Substitutions in a minibinder against the PUA domain of tRNA-guanine(15) transglycosylase

Target sequence: KYRVIVDKSVEEFARAGKSVYSKFVINCDKELRPFEEVLVVNENDDLLAYGTNLLNSQELMEFDYGVAVNIRGGLK

Starting binder sequence: SNQQKRREELAAVIYSMDDLSLEELRGKFQQAARKLKSDGIMKDDKAESMLREVAAAKSKDELVNIGQDHA

Computed backbone of the complex, before any changes:
Amino acid sequence: KYRVIVDKSVEEFARAGKSVYSKFVINCDKELRPFEEVLVVNENDDLLAYGTNLLNSQELMEFDYGVAVNIRGGLK
Amino acid sequence: SNQQKRREELAAVIYSMDDLSLEELRGKFQQAARKLKSDGIMKDDKAESMLREVAAAKSKDELVNIGQDHA
Repeated sequence: KYRVIVDKSVEEFARAGKSVYSKFVINCDKELRPFEEVLVVNENDDLLAYGTNLLNSQELMEFDYGVAVNIRGGLK
Repeated sequence: SNQQKRREELAAVIYSMDDLSLEELRGKFQQAARKLKSDGIMKDDKAESMLREVAAAKSKDELVNIGQDHA
């Protein structure tokens, strides 16, 4: 599965199942397309959540607002 | 780092929006900007700009966008 990497500041919110705002995406797999299922991880590659990606890889890196990933489930 | 502390402070306010009214959320962002300025994390010009934007916002969505822009 493709990965979306989020900033440490939102790790607890992703684990709680809250959706990821694009501002807090710090990296992602470069071939991502909208509506693909993704794993949401931190910089240490710890799995935080999973859900539906809404943006392509360029948008994930460049957008400063809006929802990037609708979380379907947080882990732990 | 100052960037990490700023992002943590602003993310916490952003993610509280569902629990707060417009005026409560505005207050939280004002409080965050003032704290970040006082702690030396956000430069005075940036903090004052954020405070002006927050004061002028007309919706919770607008406030969250301001928070993201400054995070």

The target is the PUA domain of tRNA-guanine(15) transglycosylase from Methanococcus vannielii. Its site comprises the helical residues F13, S22, K23 and F24, with loop residues D7 to V10, K18 to Y21 and D64 to G66. It offers aromatic rings, charged side chains and accessible backbone groups.

The 71-residue binder meets this surface mainly through two helices. From helix 1, R7, E8, A11, I14 and Y15 face target residues between D7 and F24. From helix 4, V64, N65 and Q68 cover target Y21, K23 and Y65, while the terminal A71 lies against target K23 and F24.

All structures and binding effects here are computed, and none is measured. Each variant is made from and compared with the reference, the best design so far, which is initially the starting binder.

1. Q: Hypothetically, would Q to H at position 68 make this binder worse at binding the target or better? A: Neither, by prediction. The helix 4 glutamine rests against target Y21, K23 and Y65. Histidine keeps those neighbours and adds a backbone hydrogen bond with K23, while binder V64 loses touch with target Y21. The gain and loss may offset each other, and the reference keeps glutamine.

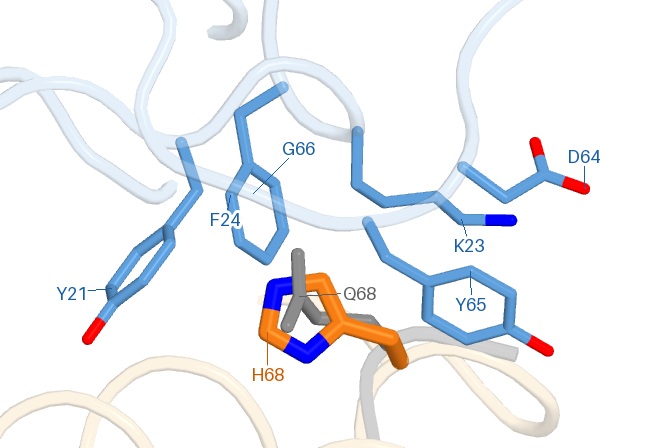
Q to H at position 68, with the old side chain gray, the new one orange and target residues, including Y21, K23 and Y65, blue. Only one of the repeated predictions is pictured each time, with dashes for its possible hydrogen bonds; some don't hold up in repeat predictions, and the text doesn't count them.

2. Q: Which word fits predicted binding with N to F at position 65: stronger or weaker? A: Neither; about equal. On helix 4, both side chains lean on target Y65, so the aromatic ring finds no new partner. Elsewhere, binder R7 loses its salt bridge to target D7 with no evident net cost. Asparagine stays.

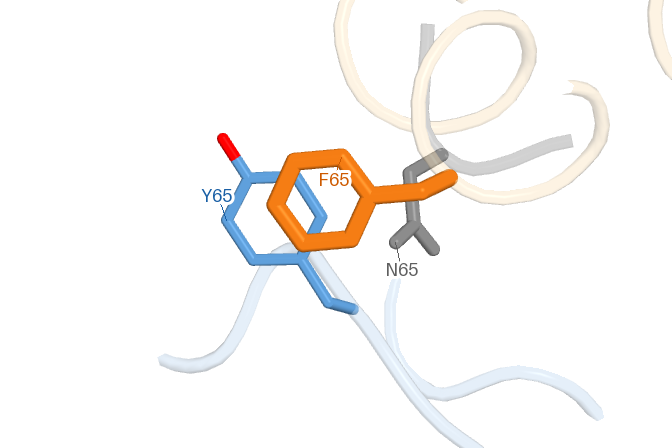
N to F at position 65, beside target Y65.

3. Q: In your view, is Q to A at position 68 a gain or a loss for binding? A: A large predicted loss. Alanine is probably too short to span target Y21, K23 and Y65 as glutamine does. That remains an inference, because the variant cannot be placed reliably on the target. Glutamine stays.

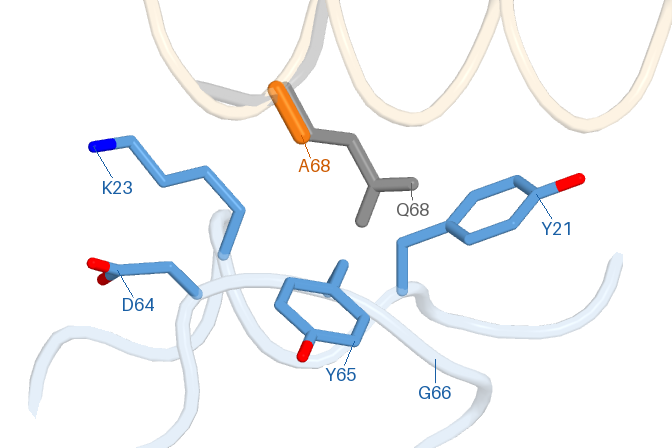
Q to A at position 68, laid onto the earlier design's pose, with target Y21, K23 and Y65.

4. Q: True or false: relative to the reference, R to D at position 7 would favor binding. A: False; predicted binding is about unchanged. The helix 1 arginine forms a salt bridge with target D7 but sits near the positive K23. Aspartate instead puts a negative charge near target D7. Meanwhile, hydrogen bonds appear from binder N65 to the backbone of target G66, and from binder Q68 to that of target S22 and K23. These may compensate for the repulsion. The reference is unchanged.

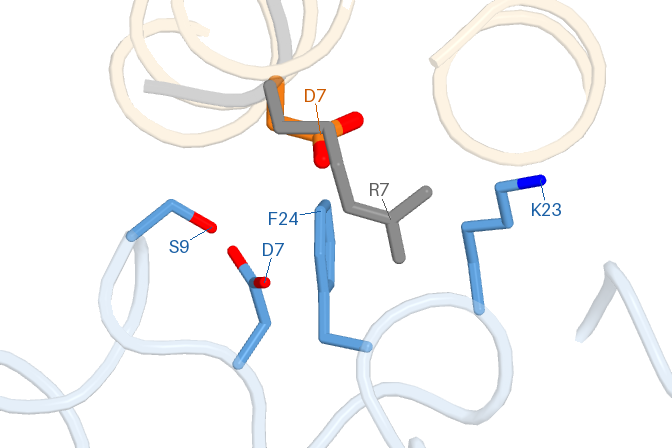
R to D at position 7, with target D7, S9, K23 and F24.

5. Q: Does A to F at position 11 affect how the binder binds the target? A: It seems to: modelled binding weakens greatly. This helix 1 alanine nestles against target F24, and with phenylalanine no dependable arrangement of the complex emerges. Aromatic rings often pair well, but this space probably has room for little more than a methyl group. Alanine stays.

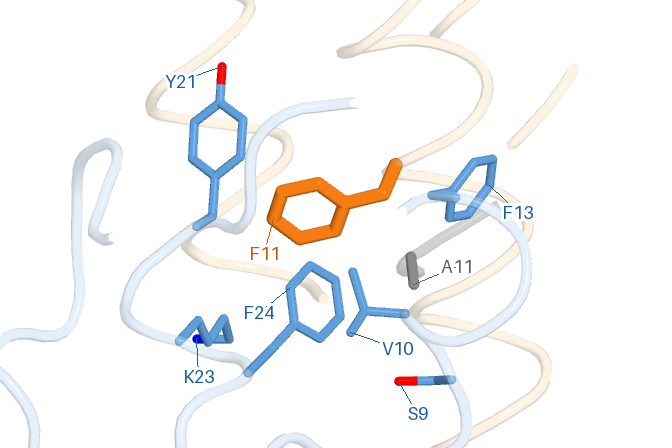
A to F at position 11, with target V10, F13, Y21 and F24.

6. Q: Is R to K at position 7 expected to increase affinity for the target? A: Yes, a large increase is expected. Lysine only grazes target D7, S9 and F24, giving up both arginine's salt bridge and its closeness to target K23. Binder N65 gains a hydrogen bond to the backbone of target G66, and binder Q68 to that of target S22 and K23. Aspartate brings the same bonds without improvement, so the benefit may come from having them with no like charge close by. This variant becomes the reference.

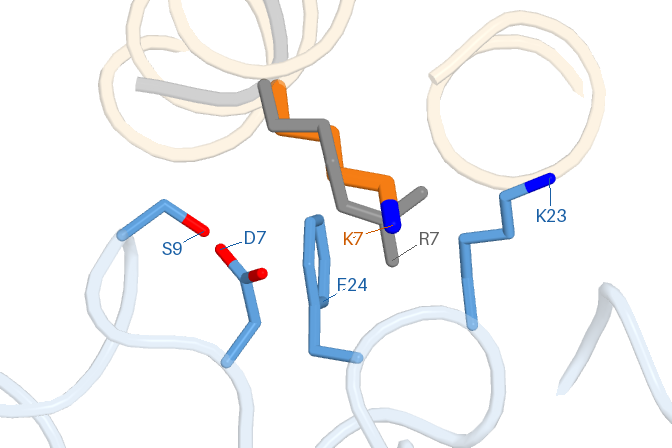
R to K at position 7, with target D7, S9, K23 and F24.

7. Q: Would Q to Y at position 68 make the binder worse at binding or better? A: Far worse, as computed. Glutamine now touches target Y21, K23, D64 and Y65 and hydrogen bonds to the backbone of S22, K23 and G66. The tyrosine variant has no trustworthy bound structure. Presumably the long, rigid side chain cannot fit where the amide does, and it is not kept.

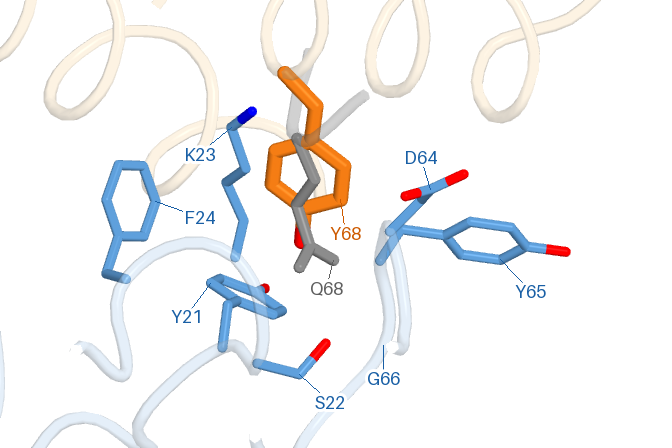
Q to Y at position 68, between target Y21 to F24 and D64 to G66.

8. Q: Pick the word for binding with M to W at position 17: stronger or weaker? A: Weaker, in the prediction. The helix 1 methionine just brushes target Y21. Tryptophan makes a hydrogen bond to that tyrosine, but binder Q68 loses its bond to the backbone of target S22. The added bulk may disturb the neighbouring interface by more than the new bond repays. The reference stands.

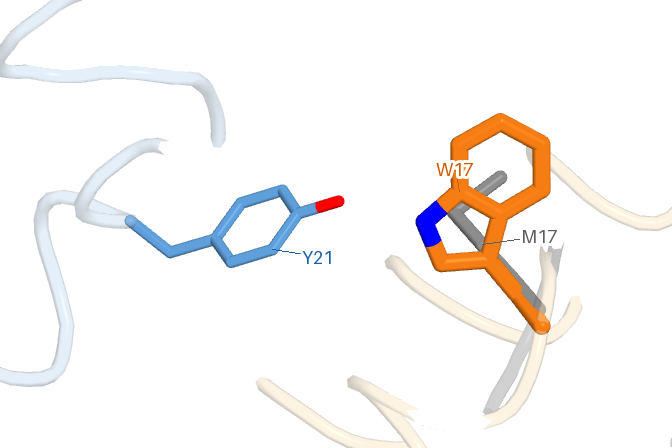
M to W at position 17, beside target Y21.

9. Q: Would you call Q to D at position 4 a gain or a loss for binding? A: Seemingly neither; a computed wash. On helix 1, glutamine skims target D7, K8 and S9, whereas aspartate settles against K8 and forms a salt bridge with it. Ion pairs at an interface's edge compete with water, which may explain the lack of benefit. Glutamine stays.

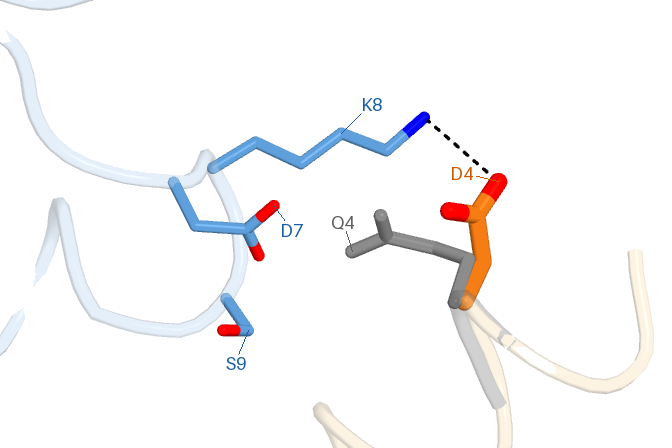
Q to D at position 4, with target D7, K8 and S9.

10. Q: True or false: compared with the reference, Q to N at position 68 would favor binding. A: False; it is predicted to disfavor binding. Asparagine still meets target Y21 and K23, but lacks glutamine's contacts with D64 and Y65 and its bonds to the target backbone. Binder N65 also loses its bond to target G66, and binder K7 comes near the like-charged target K23. Being one methylene shorter, asparagine apparently cannot reach far enough, and glutamine remains.

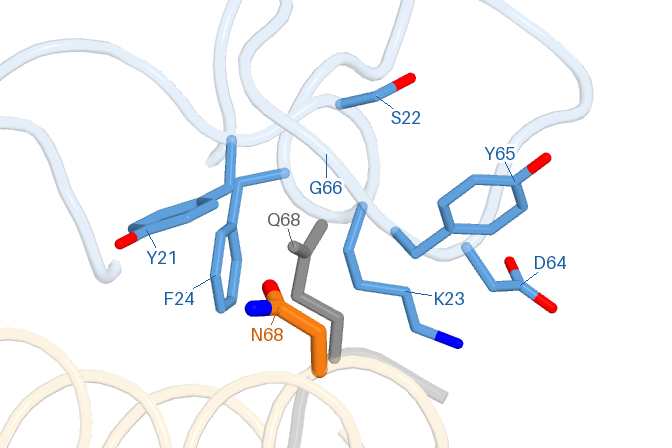
Q to N at position 68, between target Y21 to F24 and D64 to G66.

11. Q: Tell me whether A to Y at position 12 affects binding. A: It doesn't appear to in the prediction. From helix 1, alanine and tyrosine alike make only glancing contact with target F13. There seems to be room for a ring here but little for it to grip, and the reference keeps alanine.

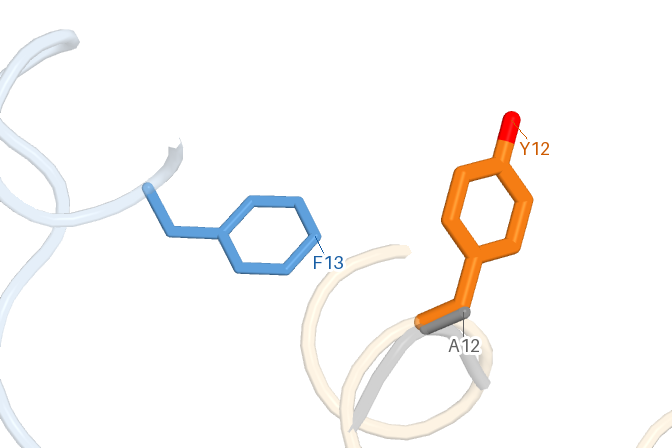
A to Y at position 12, beside target F13.

12. Q: Should we expect A to W at position 71 to increase affinity? A: No; a large decrease is expected. In the terminal loop, alanine tucks against target K23 and F24, while tryptophan scarcely reaches K23. Elsewhere, binder L10 meets target K23 and F24, binder D18 forms a salt bridge with target K18, and binder D69 is no longer near target D64. Although these changes look helpful, they may reflect a binder pushed out of its seat. Alanine stays.

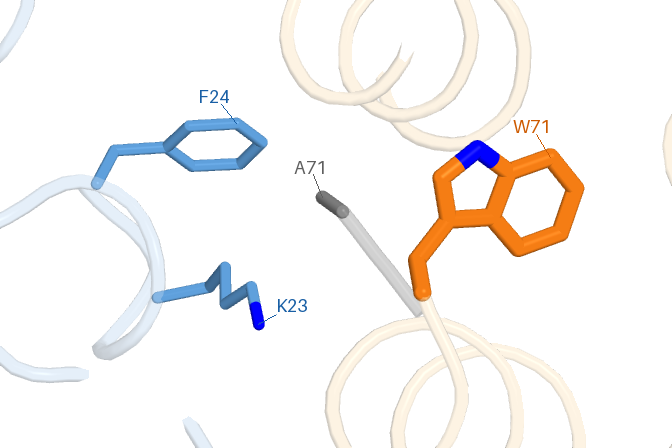
A to W at position 71, with target K23 and F24.

13. Q: Hypothetically, would V to W at position 64 leave binding worse or better? A: Much worse, as modelled. The helix 4 valine sits on target Y21, and tryptophan extends to target G66 as well. However, binder N65 loses its backbone partner at G66, binder Q68 loses target Y21 and its bond to S22, and binder K7 approaches target K23. The large ring seems to crowd its neighbours out of place, so valine remains.

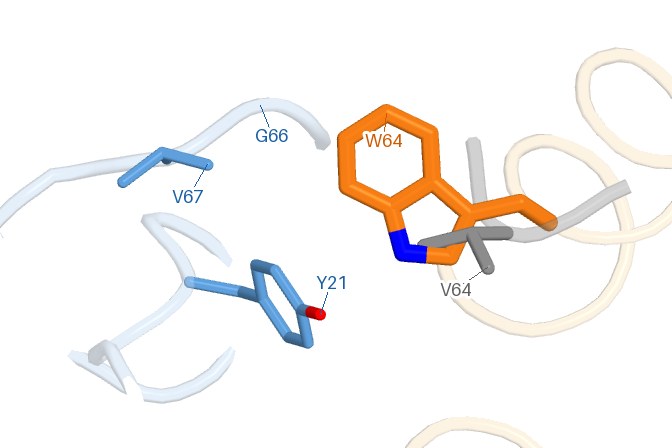
V to W at position 64, with target Y21, G66 and V67.

14. Q: Stronger or weaker: which describes binding with M to A at position 17? A: Stronger, by prediction. Methionine has only a faint contact with target Y21, and alanine has no lasting contact at all, so the contacts do not explain the gain. Together with the tryptophan result, it suggests that less bulk suits this position. The variant, carrying K7 and A17, becomes the reference.

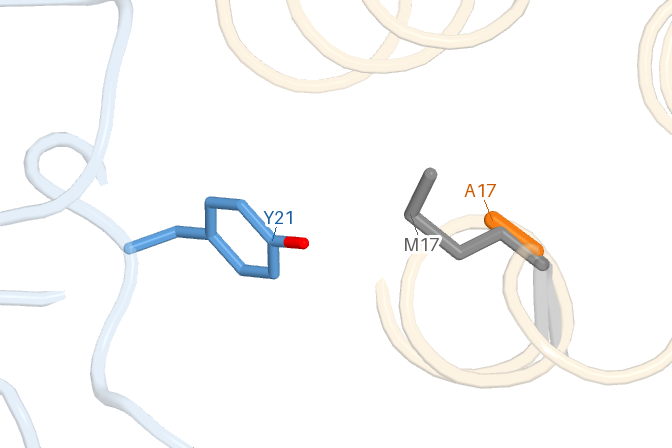
M to A at position 17, beside target Y21.

15. Q: Would you kindly judge whether A to R at position 11 is a gain or a loss? A: A large loss in computed binding. Alanine fits against target F24, but the arginine variant finds no convincing position on the target. As with phenylalanine, size is the likely problem, perhaps compounded by burying a charge. Alanine stays.

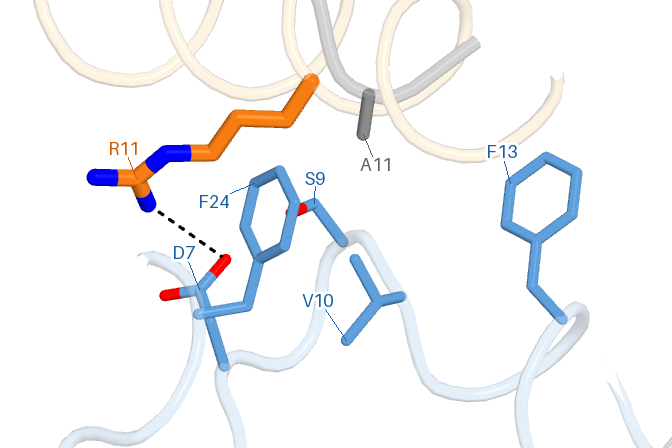
A to R at position 11, with target D7, V10, F13 and F24.

16. Q: True or false: E to H at position 8 would favor binding over the reference. A: False; it strongly disfavors predicted binding. The helix 1 glutamate lies against target S9. Histidine also reaches target E12 and F13, hydrogen bonding to E12, and binder A11 gains contact with F13. But binder Y15 loses target V10 and its bond to the Y21 backbone, and binder N65 loses its bond to target G66. The lost contacts seem to matter more than the new ones, and glutamate stays.

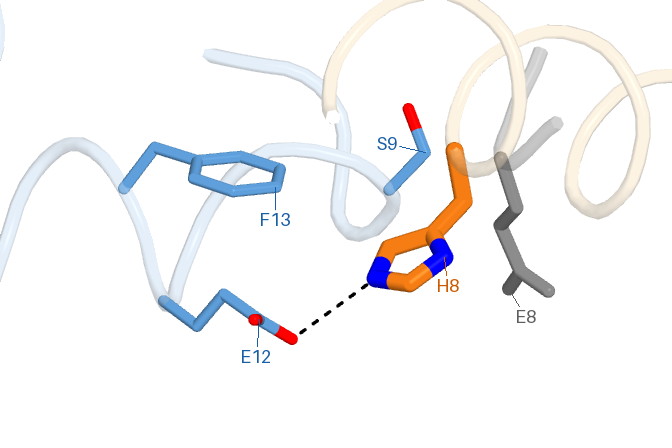
E to H at position 8, with target S9, E12 and F13.

17. Q: Does D to R at position 69 affect binding to the target? A: It seems to: modelled binding improves. On helix 4, aspartate holds a negative charge near target D64, whereas arginine rests against that residue. No salt bridge is seen, so relief of repulsion and added packing are the plausible reasons. R69 joins K7 and A17 in the reference.

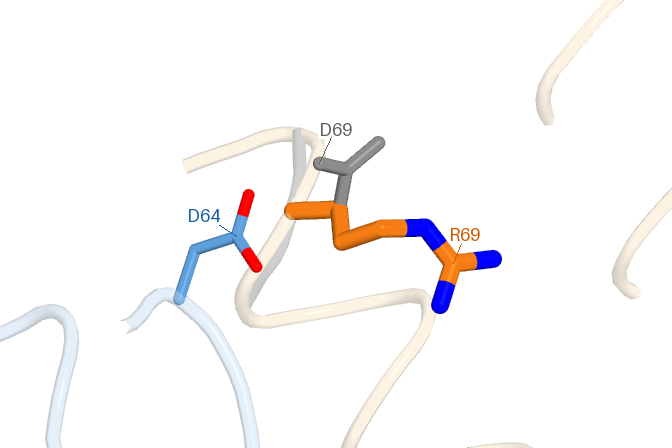
D to R at position 69, beside target D64.

18. Q: Is Q to R at position 68 expected to raise affinity? A: No; a steep drop is expected. Glutamine links the target backbone at S22 and K23 with that at G66, and with arginine the binder's placement becomes uncertain. The longer side chain probably overfills this space and could bring positive charge near target K23. Glutamine stays.

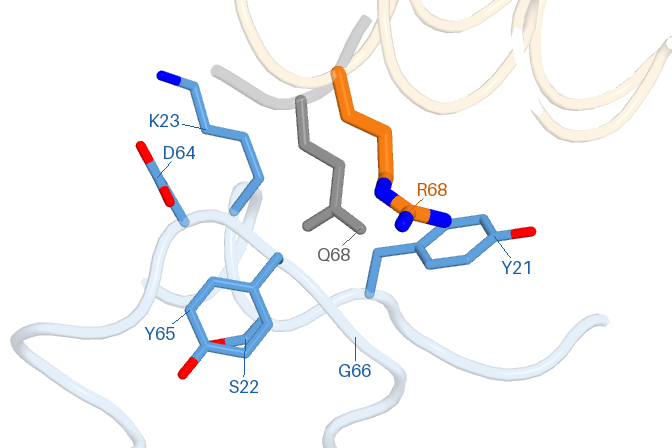
Q to R at position 68, between target Y21 to K23 and D64 to G66.

19. Q: Would Q to Y at position 4 make the binder worse at binding or better? A: Neither, as computed. Glutamine's light touch on target D7, K8 and S9 gives way to firmer packing against K8 and S9. However, binder E8 loses contact with target S9, and binder K7 comes near target K23. These effects may cancel, and the reference is unchanged.

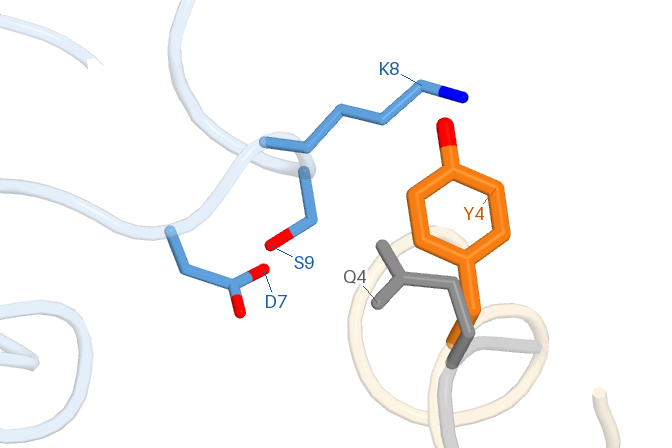
Q to Y at position 4, with target D7, K8 and S9.

The best design overall carries R to K at position 7, M to A at position 17 and D to R at position 69. It is predicted to bind far better than the starting binder, and its interface is modelled with confidence.

Final binder sequence: SNQQKRKEELAAVIYSADDLSLEELRGKFQQAARKLKSDGIMKDDKAESMLREVAAAKSKDELVNIGQRHA

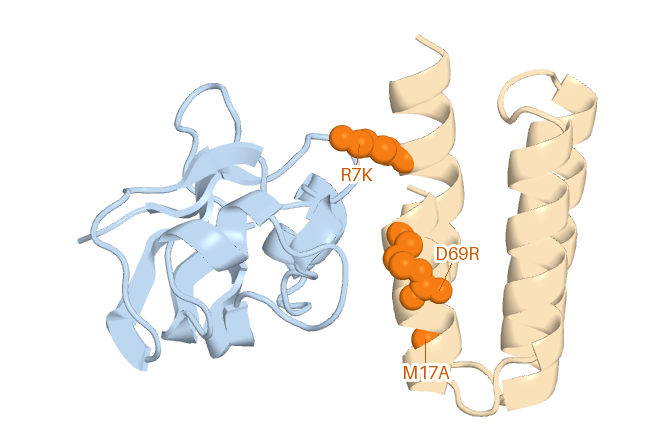
The whole final complex, with the target pale blue, the binder pale orange and the side chains that differ from the start as orange spheres.

What does this target want from a binder? The predictions favor glutamine at position 68, lying among target Y21, K23, D64 and Y65 and bonding to the backbone of S22, K23 and G66. Histidine matches it in the starting binder, but asparagine does worse, and alanine, tyrosine and arginine far worse. Beside it, binder V64 covers target Y21, and binder N65 meets target Y65 and G66. On helix 1, binder I14 and Y15 supply hydrophobic contact around target Y21, with Y15 also bonding to the target backbone, although neither position is varied here.

The predictions also favor alanine at positions 11 and 71, against target F24, and at position 17, near target Y21. Among charged residues, they prefer arginine to aspartate at position 69, facing target D64, and glutamate to histidine at position 8. At position 7 they prefer lysine, which forms a salt bridge with target D7 in the final complex. Positions 4 and 12 accept the substitutions tried without benefit.

By these predictions, the things to avoid are bulky side chains at positions 11, 17, 64 and 71, and new contacts that come at the cost of the hydrogen bonds from binder Y15, N65 and Q68 to the target's backbone.